Substitutions in a nanobody designed against a Pomacea canaliculata C-type lectin domain-containing protein

The target was a C-type lectin domain-containing protein from Pomacea canaliculata.

Target sequence: MKTQGVLVLLLVVTGLSEQQCPRSWTQRDESCYVVLDRVVTWLSAREFCEAVGGHLVEVESADENNFLLNMLKTHGVTGAWIGLEDIIEEGRFVWTTSQKEASFTNWSTGEPDDLQGQDCVWMTNTSPFTPGAWDDADCASYQVHAVCEQGLLEAY

Starting nanobody, numbered sequentially along the chain: QVQLVESGGGLVQAGASLRLSCAASGSISNKFINVMGWYRQAPGKQRELVAAIIIEKGRTNYADSVKGRFTISRDRAKNMVYLQMNSLKPEDTAVYYCNFQGFRGRIILDSWGQGTQVTVSS

The predicted pose of the binder on its target:
Amino acid sequence: MKTQGVLVLLLVVTGLSEQQCPRSWTQRDESCYVVLDRVVTWLSAREFCEAVGGHLVEVESADENNFLLNMLKTHGVTGAWIGLEDIIEEGRFVWTTSQKEASFTNWSTGEPDDLQGQDCVWMTNTSPFTPGAWDDADCASYQVHAVCEQGLLEAY
Amino acid sequence: QVQLVESGGGLVQAGASLRLSCAASGSISNKFINVMGWYRQAPGKQRELVAAIIIEKGRTNYADSVKGRFTISRDRAKNMVYLQMNSLKPEDTAVYYCNFQGFRGRIILDSWGQGTQVTVSS
């Protein structure tokens, strides 16, 4: 009885530690991230992230932004799509999965864009851009890598 | 392949203005993030960014030393980029190079002009 109670407590503790990221995904806190190893449009990136069990990354803090920048550097890519877009309402950028307006932003500096159209957001990792800053681009024509995000999975 | 033709350099007195122009031609694809800009190199110094602009969206980046004095702009229809240089100082003396970069994944296209001399006398 007492030995079984200790075993139950240990299994509960180890059960909490059994949540993990899928193979090849990188963990930060309670989230898992992967850089897609091909260039795609933003629209295709969203579909690819969903197909692999996640969604385009939603960046909620400077610390998360820095973590993602380090992932881009490790993968040697010039930039990657993130899940921010103004597709439904021009000029109103929302995280495409949560449908929330961004509370944290890391926009590159610059003048307002005169172009109309669907704008999607990518994080840059190359000069002359500030590393980790965000820029907008056409959702259907530009091609860069992408970062997918998902929560921890239950161990099987 | 992108070719670049620069113009507008010269000799001016401190406080004067100059406008540099750069025309791009060749294969420019909308699948790339296309960036044009100006770098400069003074004798004995490393080449440094002056200003850059994303061609399709118009977002800019400036070196701290030129903010408020220089303005980069583009004409997308003509594939032209301009650098308006106001309140020139002797420390702005350098060869100014036009640059084109295209980014797609791990691919970086990179083309340079021949450079144009800007000399600012005190």
């Amino acid at each position: 009885m007492k030995t079984q109670g200790v075993l139950v407590l240990l299994l509960v503790v180890t059960g909490l530690s059994e949540q993990q990221c899928p193979r090849s995904w990188t963990q930060r806190d309670e989230s898992c991230y992967v850089v897609l190893d091909r260039v795609v449009t933003w629209l295709s990136a969203r579909e690819f992230c969903e197909a692999v069990g996640g969604h385009l990354v939603e960046v909620e803090s400077a610390d998360e932004n820095n973590f993602l920048l380090n992932m881009l550097k490790t993968h040697g890519v010039t930039g990657a799509w993130i899940g921010l877009e103004d597709i439904i309402e021009e000029g109103r950028f929302v995280w495409t999965t949560s449908q929330k307006e961004a509370s944290f932003t890391n926009w590159s500096t610059g003048e307002p864009d005169d172009l109309q159209g669907q704008d999607c957001v990518w994080m840059t990792n190359t000069s002359p851009f500030t590393p980790g800053a965000w820029d907008d681009a056409d959702c259907a024509s530009y091609q860069v890598h992408a970062v997918c995000e998902q929560g921890l999975l239950e161990a099987y | 392949q992108v070719q670049l033709v620069e113009s507008g350099g010269g000799l001016v007195q401190a406080g004067a203005s100059l406008r540099l122009s750069c025309a791009a031609s060749g294969s420019i694809s909308n699948k790339f993030i296309n960036v044009m800009g100006w770098y400069r190199q003074a004798p004995g110094k490393q080449r440094e960014l002056v200003a850059a602009i994303i061609i399709e969206k118009g977002r800019t980046n400036y070196a701290d030393s030129v903010k408020g004095r220089f303005t980069i702009s583009r004409d997308r229809a003509k594939n032209m980029v301009y650098l308006q240089m106001n309140s020139l100082k002797p420390e702005d003396t350098a060869v100014y190079y036009c640059n084109f970069q295209g980014f797609r994944g791990r691919i970086i296209l990179d083309s340079w002009g021949q450079g144009t001399q800007v000399t600012v006398s005190s």

All structures and binding effects described here were predicted by computation, and none was measured.

The first variant combined p.Gly105Pro and p.Arg106Lys in CDR3. Gly105 had hydrogen-bonded through its backbone to target Thr78, while Arg106 formed a salt bridge with target Asp37, hydrogen-bonded to the His75 backbone and lay against Val77. The variant was predicted to bind far worse than the starting design, and no reliable binding mode emerged. Proline lacks a backbone NH and lysine offers fewer hydrogen-bond donors than arginine, so either could have been responsible.

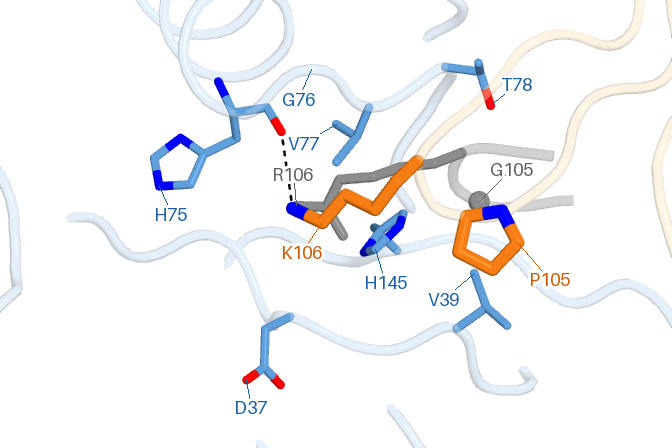
Substitutions p.Gly105Pro and p.Arg106Lys near target Asp37, His75, Val77 and Thr78, with old side chains in gray, new ones in orange and target residues in blue. Throughout, dashed lines are the polar contacts of just the one model drawn; the text counts only contacts that most of the models share.

Next came p.Asn30Ser in CDR1 with p.Lys57Asn and p.Arg59Asn in CDR2. Asn30 had only grazed the target, whereas Lys57 formed a salt bridge with target Asp119, and Arg59 paired with Asp135 and Asp136. Predicted binding was far worse, and the nanobody could not be placed with confidence. Removing positive charges that faced an acidic surface was a plausible cause.

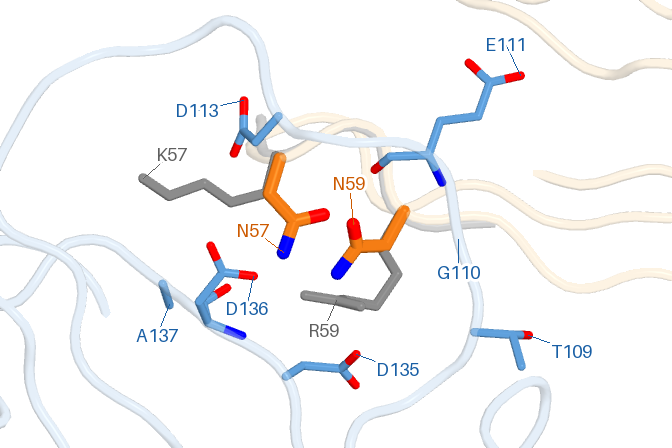
Substitutions p.Lys57Asn and p.Arg59Asn, overlaid on the earlier pose, near target Glu111, Asp113, Asp135 and Asp136.

Another variant joined p.Glu56Met and p.Thr60Ser in CDR2 to p.Gly105Lys. Glu56 had rested against target Tyr142, Thr60 skimmed the target's Thr109 to Glu111 loop, and Gly105 bonded to Thr78. This too was predicted to bind far worse, leaving the complex uncertain. A side chain at position 105 may have obstructed the close backbone approach, although that substitution was not tested alone.

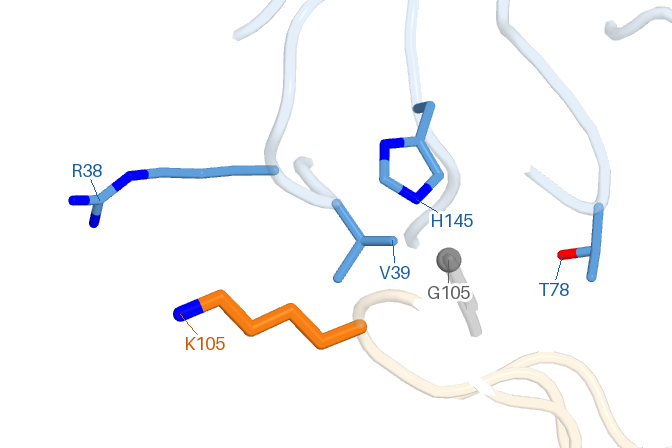
Substitution p.Gly105Lys near target Arg38, Val39, Thr78 and His145.

In CDR3, p.Arg104Phe replaced an arginine that touched target Val39 and hydrogen-bonded to Gln143. The nanobody was predicted to bind worse. Phenylalanine kept the Val39 contact but could not form the hydrogen bond, suggesting that nonpolar contact alone was insufficient here. Neighboring Phe103 also lost target Phe129.

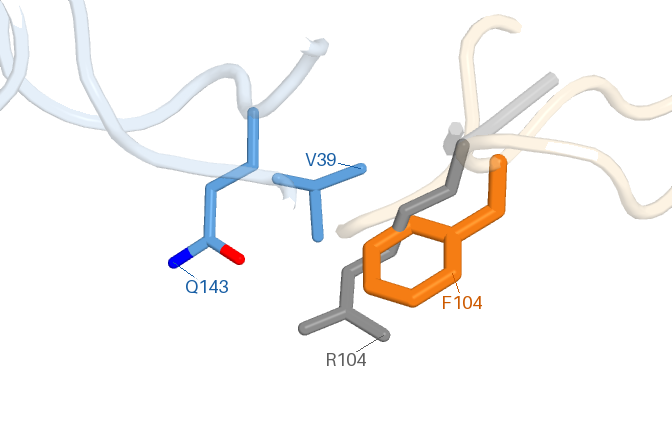
Substitution p.Arg104Phe beside target Val39 and Gln143.

The substitution p.Glu56Asp shortened the CDR2 side chain lying against target Tyr142. It was predicted to bind better and became the incumbent, the best design so far. Aspartate retained the contact and added a hydrogen bond to Tyr142, probably because the shorter chain positioned the same charge more suitably.

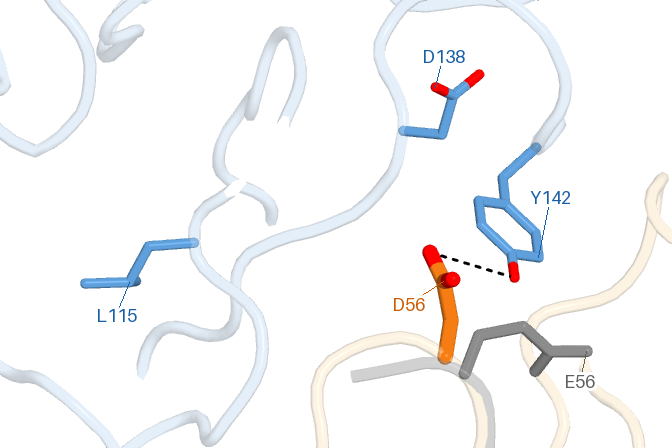
Substitution p.Glu56Asp near target Leu115, Asp138 and Tyr142.

CDR1 then received p.Asn30Arg, p.Ile33Tyr and p.Val35Ile. Asn30 had been peripheral, Ile33 contacted target Trp122 and Tyr142, and Val35 contacted Pro128 and Phe129. Predicted binding was better, and all three were carried forward. Tyr33 lay against target Trp122 and Thr126 and hydrogen-bonded to Asp135, Ile35 kept the valine's partners, and Arg30 made no consistent contact. The pose shifted, giving nanobody Lys57 salt bridges to target Glu111 and Asp113 while Lys31 lost its backbone bond to Gln143. Tyrosine's ring and hydroxyl seemed suited to this mixed aromatic and acidic site, but the gain belonged to the set.

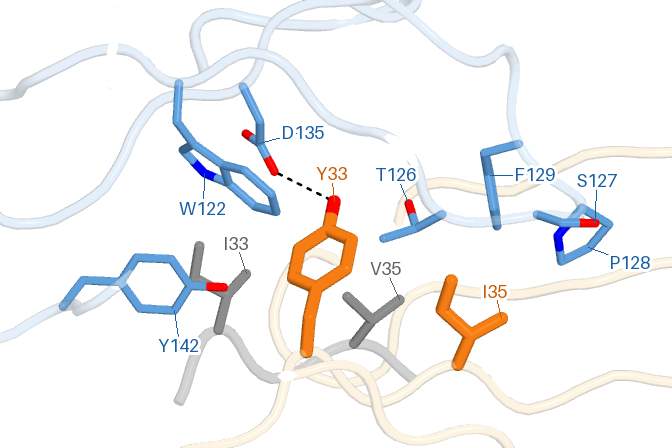
Substitutions p.Ile33Tyr and p.Val35Ile among target Trp122, Thr126, Pro128, Phe129 and Asp135.

Pairing p.Tyr33Phe with p.Arg104Gly removed the groups that hydrogen-bonded to target Asp135 and Gln143, respectively. The pair was predicted to bind far worse than the incumbent. Phe33 contacted target Trp122, Ala137 and Tyr142, and Gly104 merely brushed Val39. Either lost bond could have contributed.

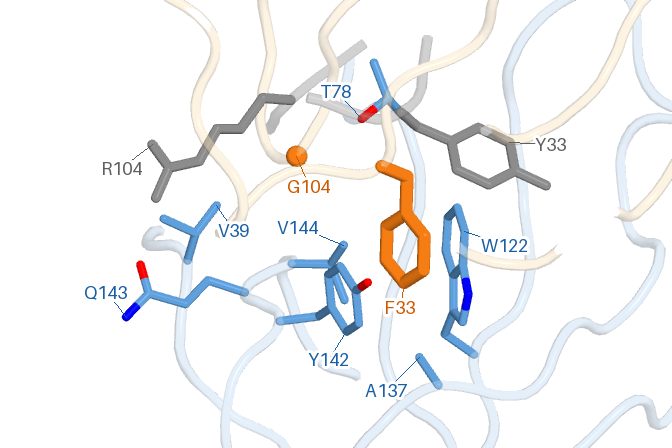
Substitutions p.Tyr33Phe and p.Arg104Gly near target Val39, Trp122, Ala137, Tyr142 and Gln143.

The single substitution p.Tyr33Met exchanged the ring that met target Trp122, Thr126 and Asp135 for a flexible chain. It was predicted to bind worse. Methionine still reached Trp122 and Thr126 but made no bond to Asp135, and nanobody Ala52 lost target Pro128. The tyrosine therefore appeared to supply more than hydrophobic bulk.

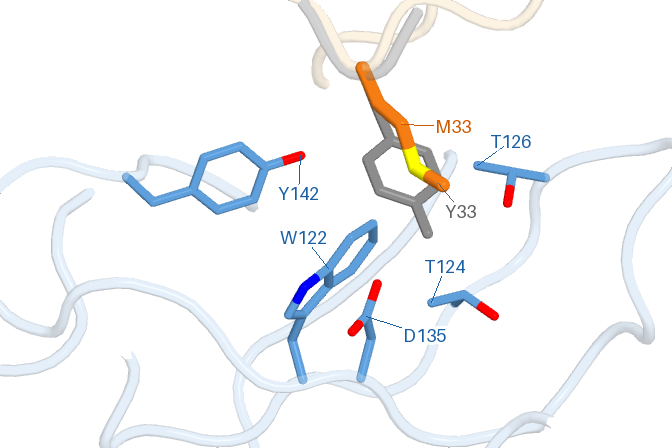
Substitution p.Tyr33Met near target Trp122, Thr126 and Asp135.

Tested alone, p.Arg104Gly removed the side chain bonded to target Gln143. The prediction was for far worse binding, so this substitution could by itself account for the earlier result with p.Tyr33Phe. Glycine made only glancing contacts, and nanobody Leu49 and Ala52 lost target Pro128. Its larger penalty relative to phenylalanine, although seen in a different background, suggested that bulk or loop rigidity mattered alongside the hydrogen bond.

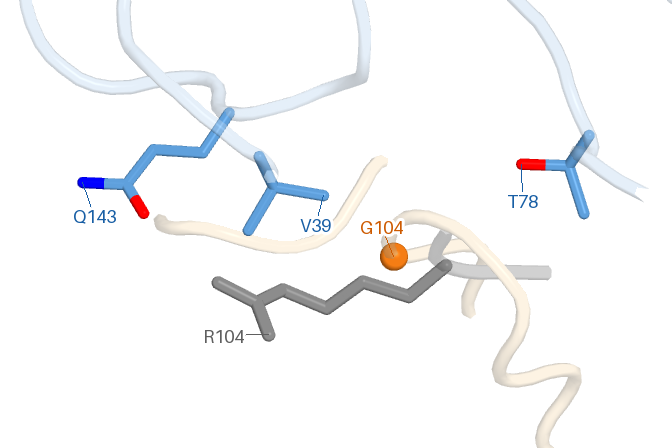
Substitution p.Arg104Gly near target Val39, Thr78 and Gln143.

In CDR2, p.Ile53Val trimmed a residue that scarcely reached target Phe129. Predicted binding was essentially unchanged, and the incumbent was retained. Valine made the same marginal contact, consistent with a minor role for the missing methyl group.

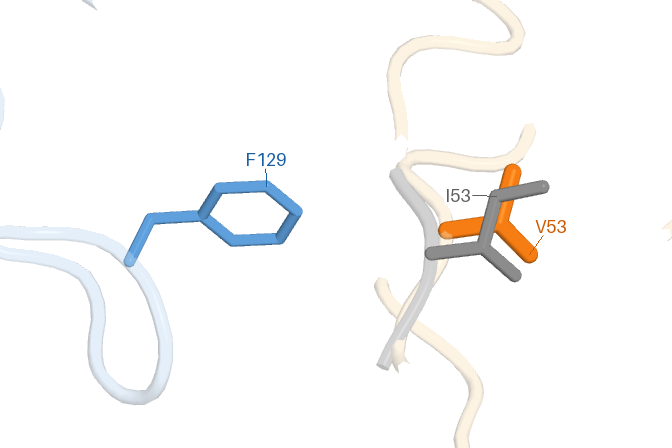
Substitution p.Ile53Val near target Phe129.

The next variant carried p.Ile35Met and p.Ile53Leu. Ile35 had sat against target Pro128 and Phe129, with Ile53 at the fringe of Phe129. It was predicted to bind worse. Met35 kept both partners and Leu53 had no steady one, while nanobody Leu49 and Ala52 lost target Pro128 and Tyr33 lost Thr126. Replacing beta-branched residues may have altered how this face seated, a change that new contacts from nanobody Arg30 and Lys31 did not offset.

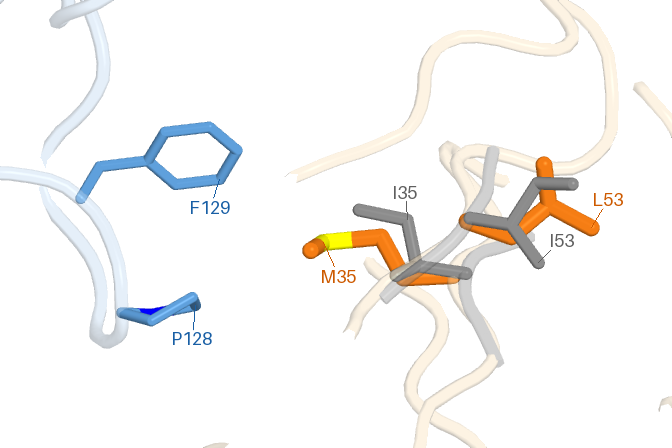
Substitutions p.Ile35Met and p.Ile53Leu near target Pro128 and Phe129, with the earlier nanobody overlaid on the new pose.

The substitutions p.Arg59Ser and p.Phe103Asp altered CDR2 and CDR3 together. In the incumbent, Arg59 touched target Thr109 and formed a salt bridge with Glu111, and Phe103 covered Thr78 and Thr126. Binding was predicted to be far worse. Ser59 hydrogen-bonded to target Glu111 and Asp135, and Asp103 to Thr78, but nanobody Arg104 lost its bond to Gln143. The new bonds apparently could not compensate for losing a positive charge and an aromatic ring while adding an acid near an acidic target surface.

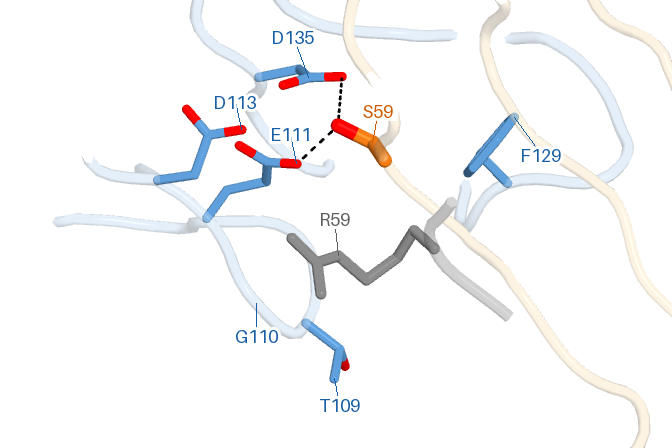
Substitution p.Arg59Ser near target Thr109, Glu111, Phe129 and Asp135.

With p.Arg106Asn, a short neutral residue replaced the arginine that engaged target Asp37, Val77 and the His75 backbone. This variant was predicted to bind far worse. Asparagine only skirted target Gly76, Thr78 and His145, indicating that the site probably needed arginine's reach and charge.

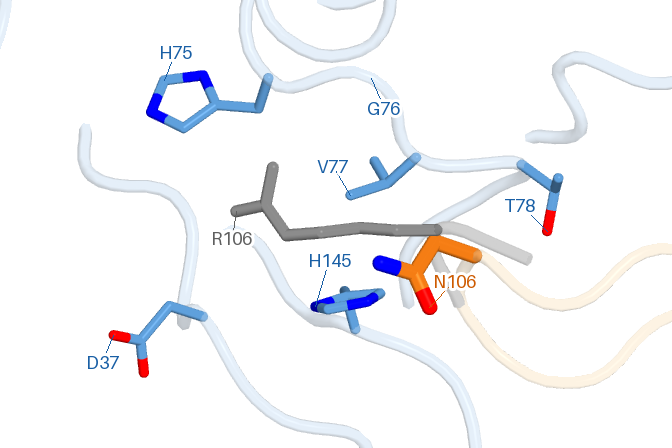
Substitution p.Arg106Asn near target Asp37, His75, Val77 and Thr78.

In CDR2, p.Ile54Thr was combined with p.Asn61Val. Both original residues had contacted target Phe129, and Asn61 also hydrogen-bonded to the Pro128 backbone. The combination was predicted to bind better and became the incumbent. Thr54 and Val61 both stayed against Phe129, although the Pro128 bond disappeared. Nanobody Lys57 gave up target Glu111 but gained a backbone hydrogen bond with Asp113 and a salt bridge with Asp119. Compact branched residues may have let CDR2 settle more favorably, but their separate effects were unresolved.

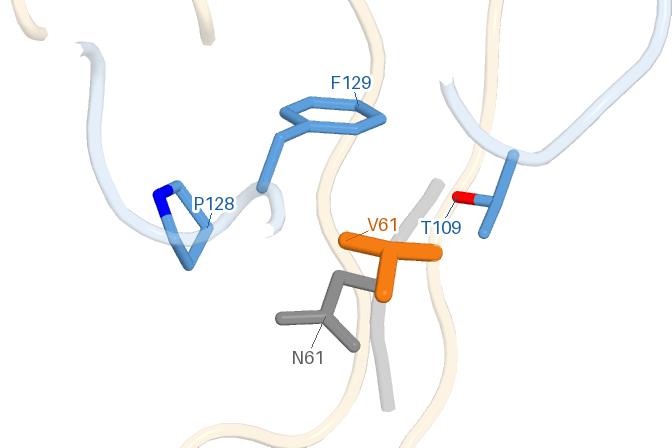
Substitution p.Asn61Val near target Thr109, Pro128 and Phe129.

The CDR1 substitution p.Lys31Asn affected a residue that by then only brushed target Tyr142. It was predicted to bind about as well as the incumbent and was not adopted. Asparagine was equally peripheral, so the lysine's charge seemed dispensable.

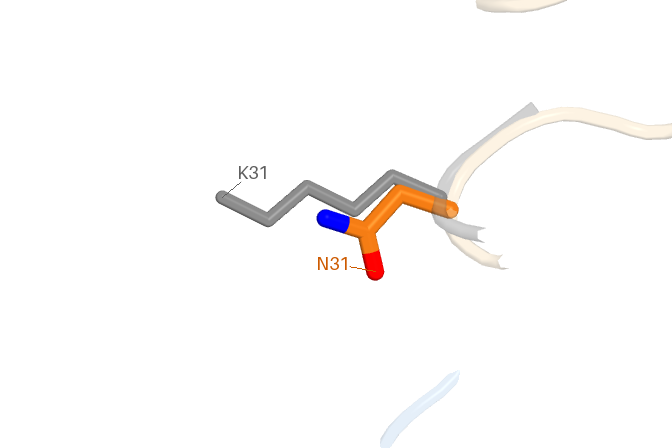
Substitution p.Lys31Asn, with no target residue close enough to be drawn.

A further variant combined p.Lys57Arg with p.Gln101His and p.Arg104His in CDR3. Lys57 had bonded to the target's Asp113 backbone and paired with Asp119 and Asp136, Gln101 hydrogen-bonded to Ser127, and Arg104 to Gln143. Far worse binding was predicted. Arg57 preserved the salt bridges and His101 bonded to target Thr126 and the Ser127 backbone, but His104 touched Val39 without bonding to Gln143. That loss echoed the other replacements of Arg104, though contacts made by nanobody Tyr33 and Thr54 were also lost and no single cause could be assigned.

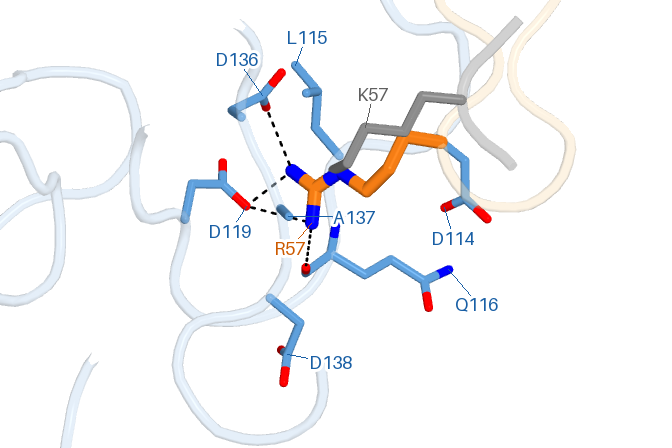
Substitution p.Lys57Arg near target Asp114, Asp119, Asp136 and Ala137.

The substitutions p.Ile35Leu, p.Lys57Gln and p.Arg104Phe spanned all three CDRs, at residues that had met target Phe129, the acidic cluster and Gln143, respectively. The variant was predicted to bind worse. Leu35 retained Phe129, Gln57 kept the Asp113 backbone bond without the salt bridges, and Phe104 made only faint contacts. Because p.Arg104Phe had been unfavorable alone, the cost of neutralizing position 57 remained uncertain.

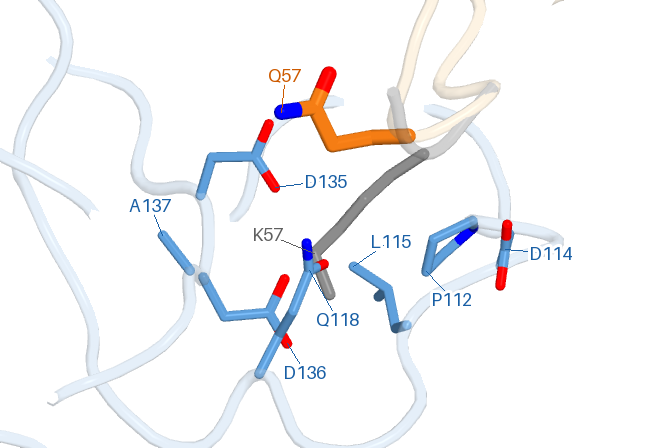
Substitution p.Lys57Gln near target Asp114, Gln118, Asp135 and Asp136.

The substitution p.Thr54Phe put an aromatic ring in place of the small residue beside target Phe129. The nanobody was predicted to bind far worse. Phe54 still touched Phe129, but the pose moved, with nanobody Leu49 and Ala52 losing target Pro128 and Tyr33 losing Thr126. A site that accommodated isoleucine and threonine probably lacked room for the ring.

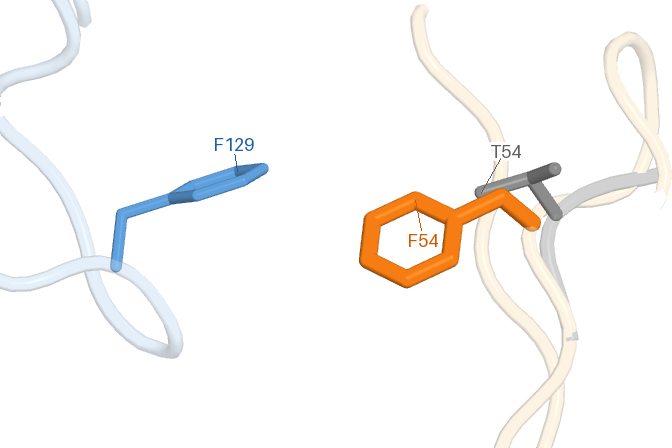
Substitution p.Thr54Phe beside target Phe129, with the earlier nanobody overlaid on the new pose.

The best design overall carried p.Asn30Arg, p.Ile33Tyr, p.Val35Ile, p.Ile54Thr, p.Glu56Asp and p.Asn61Val. It was predicted to bind far better than the starting nanobody, with a confidently modelled interface.

Final sequence: QVQLVESGGGLVQAGASLRLSCAASGSISRKFYNIMGWYRQAPGKQRELVAAITIDKGRTVYADSVKGRFTISRDRAKNMVYLQMNSLKPEDTAVYYCNFQGFRGRIILDSWGQGTQVTVSS

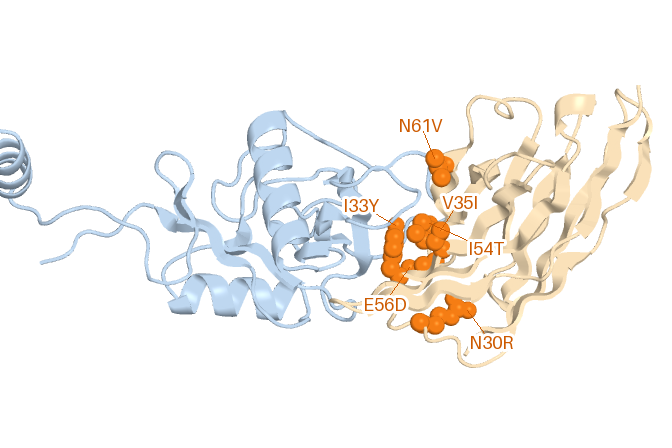
The final complex, with the target in pale blue, the nanobody in pale orange and side chains that differ from the start as orange spheres.

In CDR3, the predictions favored arginine at position 104, bonded to target Gln143, and at 106, reaching Asp37 and the His75 backbone. Single substitutions supported both preferences. Glycine at 105, bonded to target Thr78, and phenylalanine at 103, against Thr78 and Thr126, also appeared worth keeping, although they were only replaced in combinations. In CDR1, tyrosine was favored at 33, where it met target Trp122 and hydrogen-bonded to Asp135.

Around target Pro128 and Phe129, the favored design used small or aliphatic side chains: Ile35, framework Leu49, Ala52, Thr54 and Val61. Its Lys57 and Arg59 faced the target's acidic Asp119, Asp135 and Asp136, and every variant that neutralized either was predicted to bind worse, always alongside other substitutions. Aspartate was preferred to glutamate at 56, though its bond to target Tyr142 was not evident in the final model. Positions 31 and 53 tolerated asparagine and valine, respectively. The predictions argued most clearly against a bulky ring at 54, methionine at 33, and giving up the long, charged, hydrogen-bonding side chains at 104 and 106.